A minibinder against Leptospira CheW

Target, the chemotaxis protein CheW: MSSDKEDNQYLIFLLEQEAFGLPILKIKEIIEHTEITRVPMMPKFIPGVINLRGNVVPVVDLNSRFYNIPTKINRKTCIIILESELEDSKIDVGVLVDIVNEVVEINEVEAAPTFGSTLKLEFVEGIGKIDDKFVVILNIDTVLDIRELTEWTEQEKALSTE

Starting binder, 94 residues: QSEEEYPELSESQLAAFVFLLFFAAKGEISESSIRRRLITRAGLDDDSADEIIESFEEAAEGVETDEEVAEFLAEQMPRFRRRYRRLRRRRRRR

Co-folded model of the target and the binder:
Amino acid sequence: MSSDKEDNQYLIFLLEQEAFGLPILKIKEIIEHTEITRVPMMPKFIPGVINLRGNVVPVVDLNSRFYNIPTKINRKTCIIILESELEDSKIDVGVLVDIVNEVVEINEVEAAPTFGSTLKLEFVEGIGKIDDKFVVILNIDTVLDIRELTEWTEQEKALSTE
Amino acid sequence: QSEEEYPELSESQLAAFVFLLFFAAKGEISESSIRRRLITRAGLDDDSADEIIESFEEAAEGVETDEEVAEFLAEQMPRFRRRYRRLRRRRRRR
Repeated sequence: MSSDKEDNQYLIFLLEQEAFGLPILKIKEIIEHTEITRVPMMPKFIPGVINLRGNVVPVVDLNSRFYNIPTKINRKTCIIILESELEDSKIDVGVLVDIVNEVVEINEVEAAPTFGSTLKLEFVEGIGKIDDKFVVILNIDTVLDIRELTEWTEQEKALSTE
Repeated sequence: QSEEEYPELSESQLAAFVFLLFFAAKGEISESSIRRRLITRAGLDDDSADEIIESFEEAAEGVETDEEVAEFLAEQMPRFRRRYRRLRRRRRRR
């Protein structure tokens, strides 16, 4: 049975009062308020790990990654558990966000724009429209630095050939 | 061979490698996948990649609790950074 509703459904969450979306099919679960075991010596946007049913899951702080401002932990703070794809493997990663709002249906998701933005277009899967508002849909694989691990950037290749 | 210019890994790339190496040591991702990435992305030779993978497997043995994992990762990050930089300098001299 095919279901278009799951293919066009997105979890809406906030980072510094701005709304973002993730495809619901990428989300394994959402955990409210939990203790993160700190790992010193990591970049600030990776504050630590959590234990999820016996598995260690690294946590990425999106406020830190996008805005260099650590997320304030309170009762509304959530961790979204995502499955990130590698070529022949999959790993779980937790994403720390300010608030999880709702799951919405977005019927029009346009490809990521290339104009007007100086960087971070690699983090954007597309732009969704909800009523008359626009929501940035994140590309979770690039947000979690997995793309930086798996490929040279085209910019680095271009510079080496000039 | 100077045609293969590998920019130095950033701190975030080093951290991601440390997590992937830990997951490979625990059998959650394939060892061949991390080996290939060490060679093609970090610019290490086969022997160096194998040494790093074996080192992580030995160090991760018995590491299970959140606190043990946190201590392991905190210890491995600077060790991996130093080892990567040493191996990279050795490769460039050749």

The site includes a hydrophobic patch (target Val39, Met41, Met42, Ile46, Val49, Val56, Pro58 and Ile91), an acidic loop around target Glu87 and Asp88, and the stretch from target Ile146 to Glu156. All structures and binding effects here are computed, not measured. Each candidate is made from, and compared with, the best design so far, called the reference. Changed residues always belong to the binder.

1. Pro7 to Lys and Glu28 to Leu alter two loops. Pro7 has no steady contact, and Glu28 grazes target Asn55. Predicted binding is greatly reduced, and no reliable pose emerges. Such sparse contacts do not explain the loss.

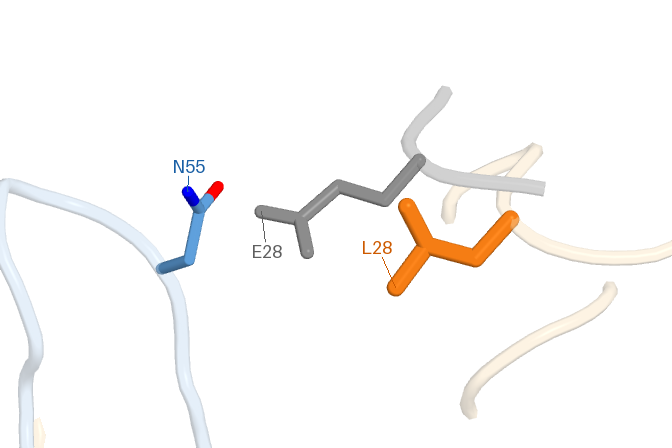
Glu28 to Leu near target Asn55, with the old side chain gray, the new orange and target residues blue, as in all close-ups. Here and below, any dashes link polar atoms that lie close in one sampled model; the text counts only contacts that most of the models share.

2. Arg41 to Lys accompanies Met77 to Ala. Arg41, in helix 2, lies against target Leu149 and Glu151; Met77, in helix 4, against target Met41 and Met42. The pair is predicted to be deleterious, and the pose is uncertain. Either lysine's narrower hydrogen-bonding repertoire or alanine's smaller surface could be responsible.

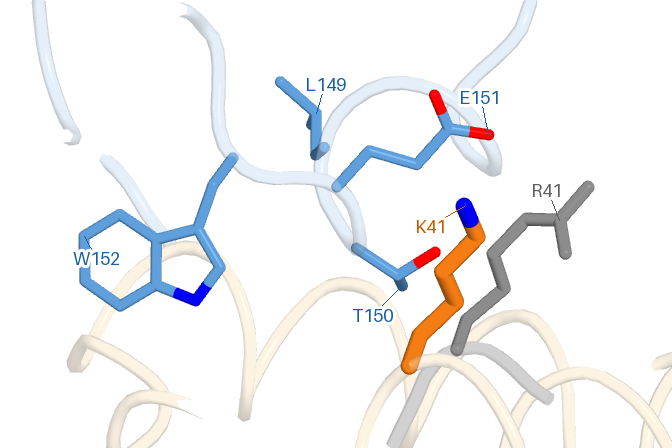
Arg41 to Lys, with target Leu149 to Trp152.

3. Ser12 to Arg comes with Ser33 to Glu. Ser12, in helix 1, touches target Phe45 and hydrogen-bonds to target Asp145; Ser33, in helix 2, brushes target Asp88. Predicted binding is improved, and this becomes the reference. In a shifted pose, Arg12 bonds to the backbone of target Leu149 and Glu151 and forms a salt bridge with target Glu156. Glu33 pairs with target Arg147 and bonds to target Ser89. These complementary interactions plausibly outweigh its closeness to the acidic loop.

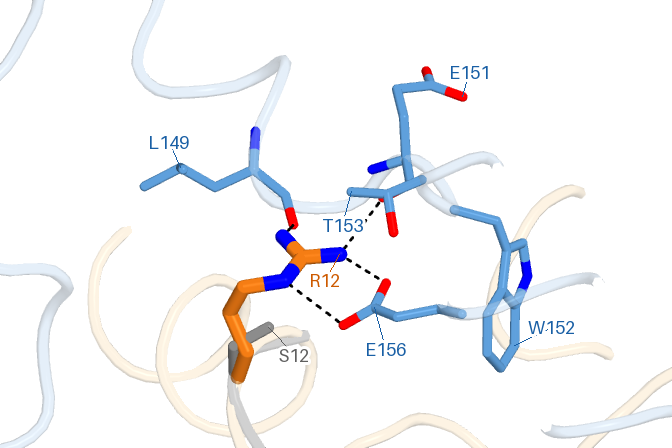
Ser12 to Arg near target Leu149, Glu151 and Glu156, with the old binder laid onto the new pose.

4. Leu20 to Phe enlarges a helix 1 residue resting on target Ile146 and Arg147. The candidate is predicted to bind more weakly. The ring also reaches target Thr150, but binder Glu33 loses its salt bridge and binder Phe19 leaves target Val49, suggesting that the bulk displaces useful contacts.

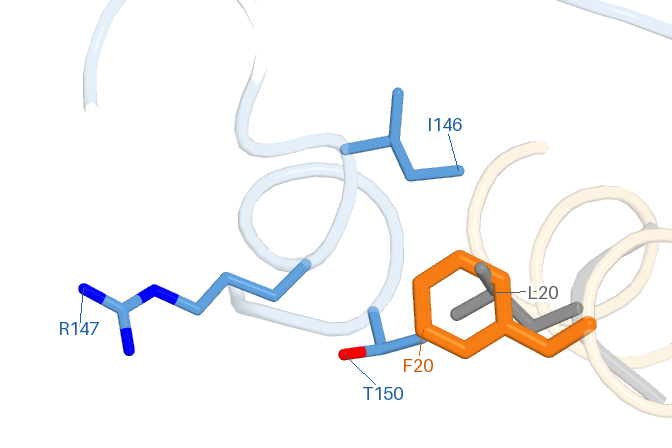
Leu20 to Phe, with target Ile146, Arg147 and Thr150.

5. Phe17 to Val and Phe23 to Trp both affect helix 1. Phe17 covers target Thr150, and Phe23 covers target Val56, Pro58 and Ile91. Predicted binding is sharply reduced, with no dependable pose. Valine may cover too little, or tryptophan may crowd the patch.

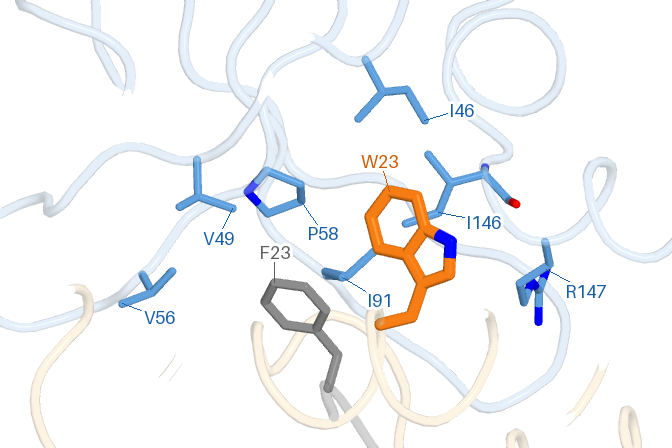
Phe23 to Trp, laid onto the reference pose, near target Val56, Pro58 and Ile91.

6. Arg12 to Ala is paired with Arg37 to Gln. Arg12 holds the target backbone and Glu156; Arg37, in helix 2, contacts target Arg147, bonds to target Thr150 and pairs with target Glu151. The combination is predicted to be strongly deleterious, and the binder cannot be placed reliably. Removing charge partners for both glutamates is a likely cause.

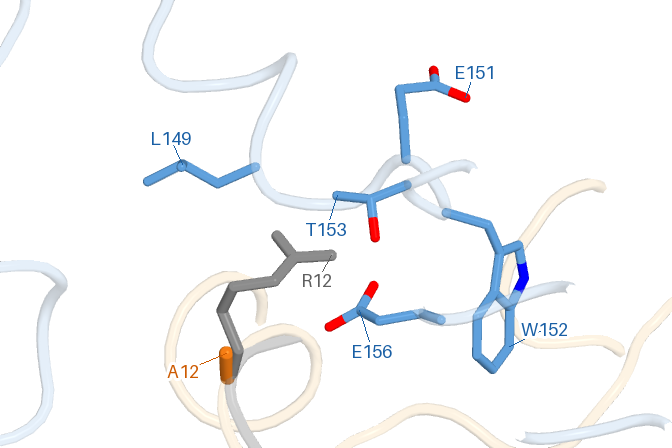
Arg12 to Ala, laid onto the reference pose, near target Leu149, Glu151 and Glu156.

7. Glu4 to Ala alters a loop residue without steady contacts, while Ala16 to Ser alters a helix 1 residue against target Leu149. Predicted binding is reduced. Ser16 adds a hydrogen bond to that leucine's backbone, but binder Glu33 parts from target Arg147. The bond may not repay the cost of burying a hydroxyl, though Ala4 could also contribute.

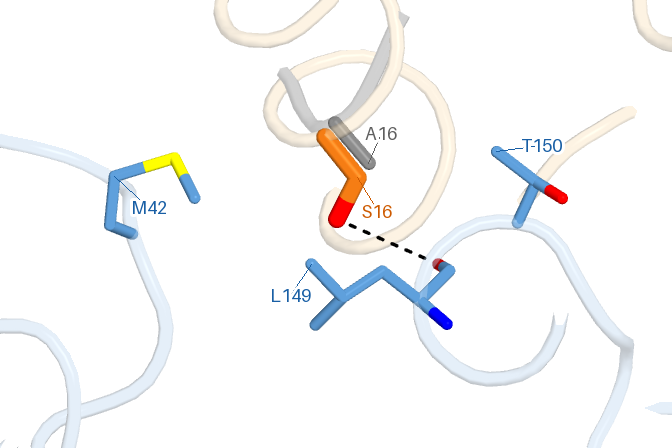
Ala16 to Ser, with target Met42, Leu149 and Thr150.

8. Leu73 to Thr and Ala74 to Pro are neighbours in helix 4. Leu73 sits on target Val39 and Met41, and Ala74 skims the same methionine. The candidate is predicted to bind far more weakly and has no settled pose. Proline may break the helix, and threonine brings a hydroxyl to a nonpolar surface.

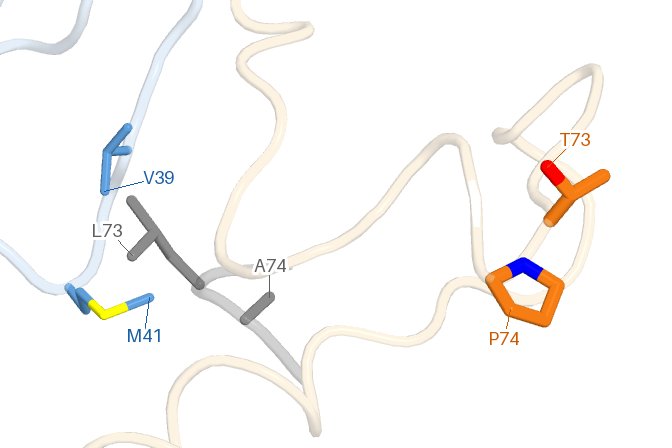
Leu73 to Thr and Ala74 to Pro, laid onto the reference pose, with target Val39 and Met41.

9. Ser30 to Gln lengthens a loop residue that hydrogen-bonds to target Asp88 and, through its backbone, to target Ser89. This single change is predicted to be strongly deleterious, leaving the pose undetermined. Glutamine is probably too long to preserve the close approach of the two loops.

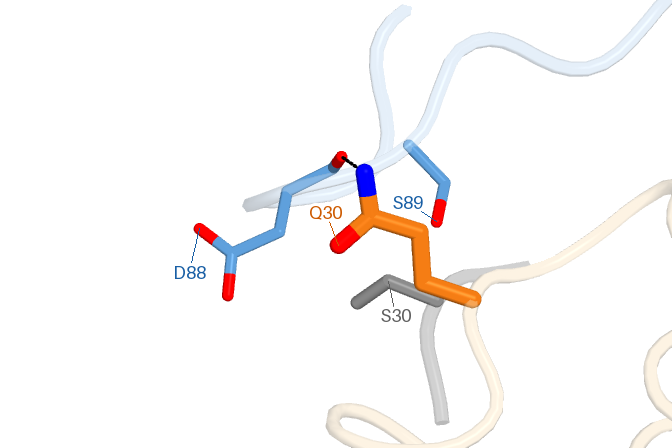
Ser30 to Gln, with target Asp88 and Ser89.

10. Glu28 to Gln joins Asp66 to Pro. Glu28 leans on target Ile91; Asp66, at the start of helix 4, bonds to target Thr37 and touches target Asn51. The candidate is predicted to bind more tightly and becomes the reference. Gln28 makes only light contact, while Pro66 trades the hydrogen bond for packing that extends to target Ile50 and Val56. Proline suits a helix's first turn, and removing charge beside hydrophobic residues may also help.

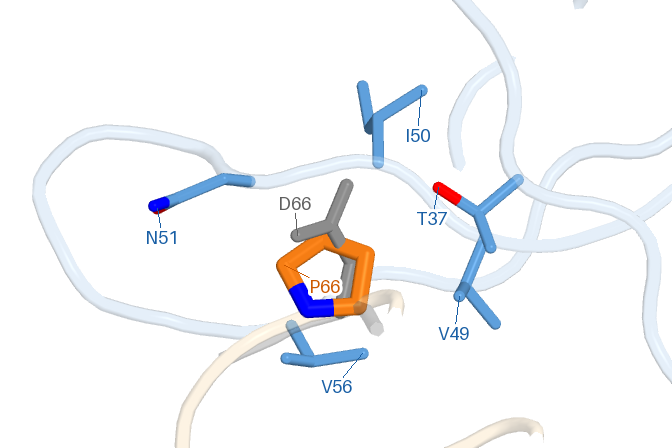
Asp66 to Pro, with target Thr37, Ile50, Asn51 and Val56.

11. This candidate combines Gln13 to Arg, Phe19 to Gly, Arg37 to Trp and Thr65 to Ile. Gln13 contacts target Thr150 and Trp152; Phe19, target Met42, Ile46 and Pro58; Arg37, target Arg147 and Thr150. Thr65 grazes target Val56. Predicted binding is greatly reduced, without a credible pose. Losing the Phe19 ring is a plausible cause, but is not isolated here.

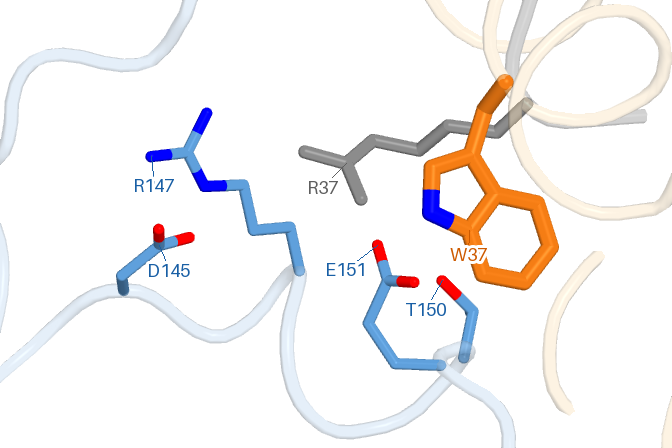
Arg37 to Trp, laid onto the reference pose, near target Arg147, Thr150 and Glu151.

12. Leu73 to Met changes a contact with target Val39. It is predicted to be beneficial, giving a new reference. Met73 also touches target Pro40, binder Phe19 regains target Val49, and binder Glu33 pairs with target Arg147. A better nonpolar fit may let the whole binder settle.

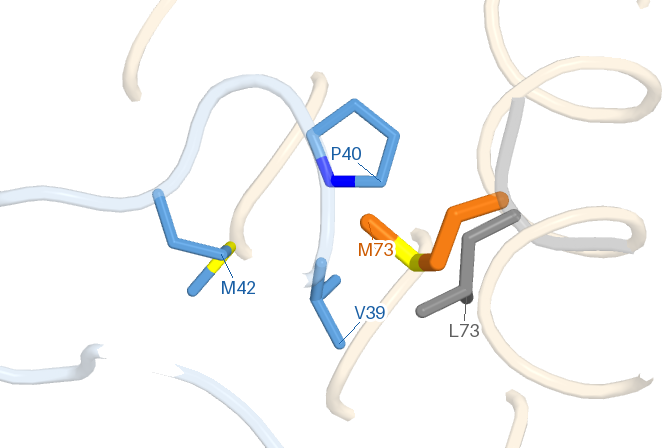
Leu73 to Met, with target Val39, Pro40 and Met42.

13. Glu67 to Ala and Ala74 to Phe replace helix 4 residues that only brush target Thr37 and Pro40, respectively. Predicted binding is reduced. Both new residues remain peripheral, so the contacts offer no clear explanation.

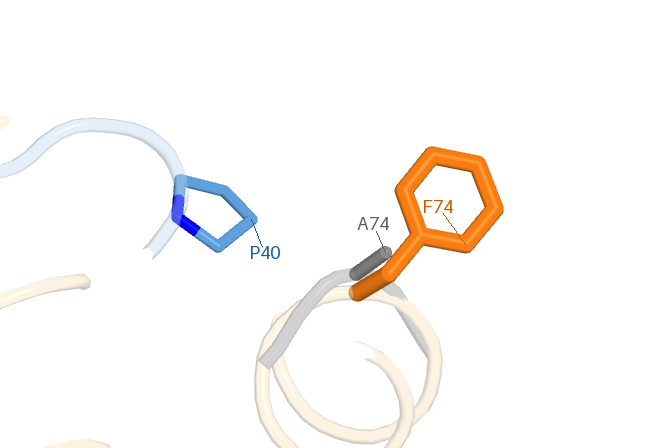
Ala74 to Phe, with target Pro40.

14. Phe23 to Leu is combined with Ala74 to Met. Phe23 spans target Val56, Pro58 and Ile91, while Ala74 skims target Pro40. The candidate is predicted to bind more weakly. Met74 now rests on Pro40, but Leu23 retains only Ile91, and binder Phe19 loses target Val39 and Ile46. Leucine appears too small for this space.

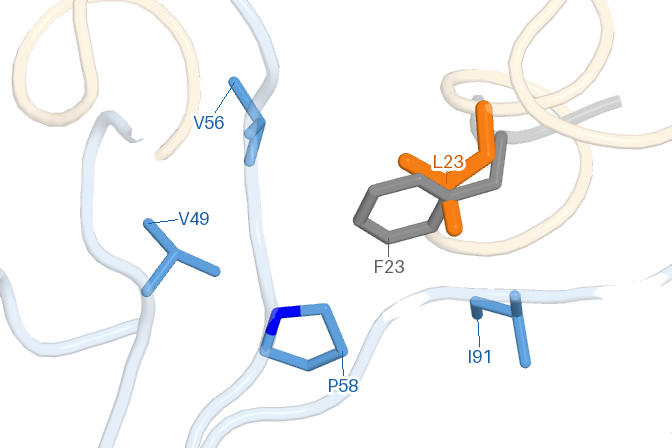
Phe23 to Leu, with target Val49, Val56, Pro58 and Ile91.

15. Ala15 to Gly, Arg36 to Lys, Arg37 to Leu and Met73 to Val enter together. Ala15 touches target Met41, Arg36 pairs with target Glu87, and Met73 covers target Val39 and Pro40. Arg37 bonds to target Thr150 and Glu151 but lies against the like-charged target Arg147. Predicted binding is improved, and the set is carried forward. Lys36 and Val73 keep their predecessors' contacts, while Gly15 makes only glancing ones. Leu37 gives up the polar bonds and rests on Arg147 without repulsion, which may help, although no change can be credited alone.

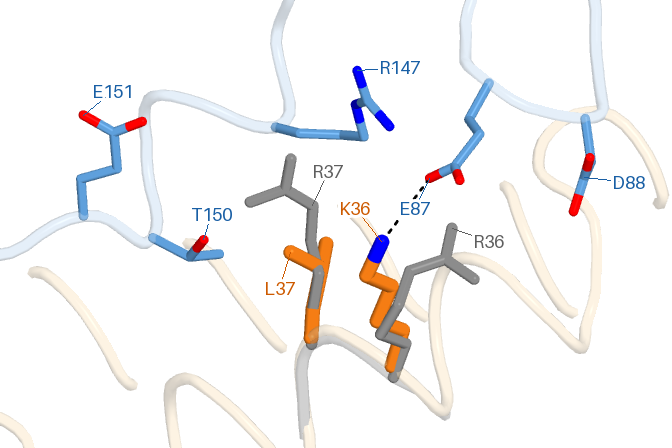
Arg37 to Leu and Arg36 to Lys, near target Glu87, Arg147, Thr150 and Glu151.

16. Leu37 to Gly and Arg41 to Ala shorten two helix 2 residues. Leu37 rests on target Arg147; Arg41 bonds to that residue's backbone and to target Thr150, and pairs with target Glu151. Together they are predicted to be strongly deleterious. Gly37 merely grazes target Trp152 and Ala41 lies against it, while binder Ser10 loses target Glu156. The loss of both packing and polar anchoring probably accounts for this.

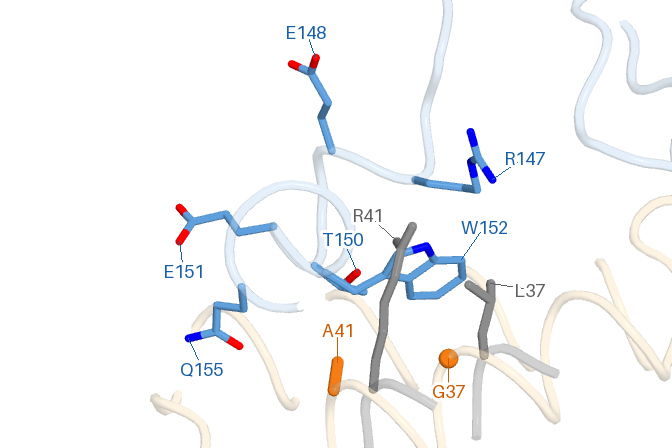
Arg41 to Ala and Leu37 to Gly, near target Arg147, Thr150, Glu151 and Trp152.

17. Phe19 to Thr replaces a ring lying among target Val39, Met42, Ile46, Val49 and Pro58. The candidate is predicted to bind far more weakly. Thr19 reaches only Met42, and binder Phe23 loses target Val56. A small polar residue apparently leaves this hydrophobic pocket unfilled.

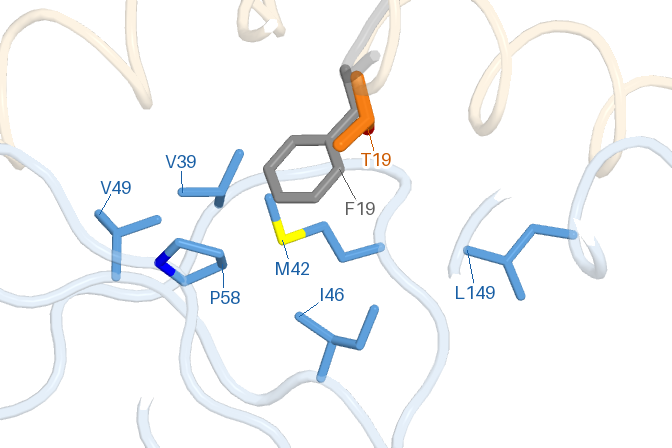
Phe19 to Thr, with target Val39, Met42, Ile46, Val49, Pro58 and Leu149.

Candidate 15 is the best design overall, with a confidently modelled interface and predicted binding far above the start. It carries Arg12, Gly15, Gln28, Glu33, Lys36, Leu37, Pro66 and Val73.

Final sequence: QSEEEYPELSERQLGAFVFLLFFAAKGQISESEIRKLLITRAGLDDDSADEIIESFEEAAEGVETPEEVAEFVAEQMPRFRRRYRRLRRRRRRR

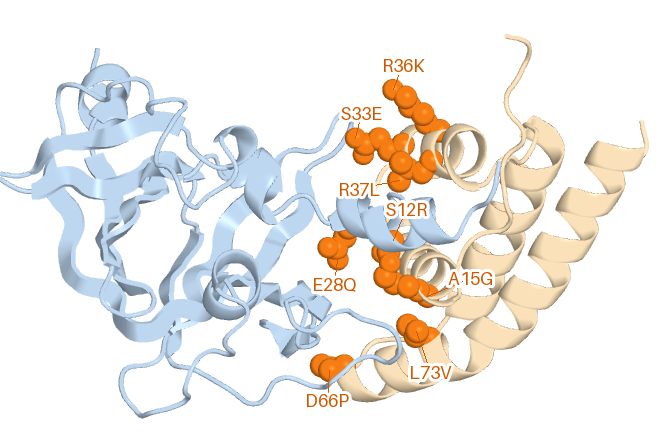
The final complex, with the target pale blue, the binder pale orange and side chains that differ from the start as orange spheres.

The predictions favor phenylalanine at binder positions 19 and 23 over the target's hydrophobic patch, flanked by Pro66 and a nonpolar residue at 73. They favor leucine at 20 and a short hydrogen-bonding serine at 30. At the polar edges, the preferred design sets Arg12 against target Glu156, Arg41 against target Glu151, Lys36 against target Glu87, and Glu33 and Leu37 against target Arg147.

They disfavor a small polar residue at 19, phenylalanine at 20 and glutamine at 30, each tested alone. Combined changes suggest, less firmly, avoiding resizing Phe23, shortening Arg12 or Arg41, or replacing Ala74 with proline or a bulky residue.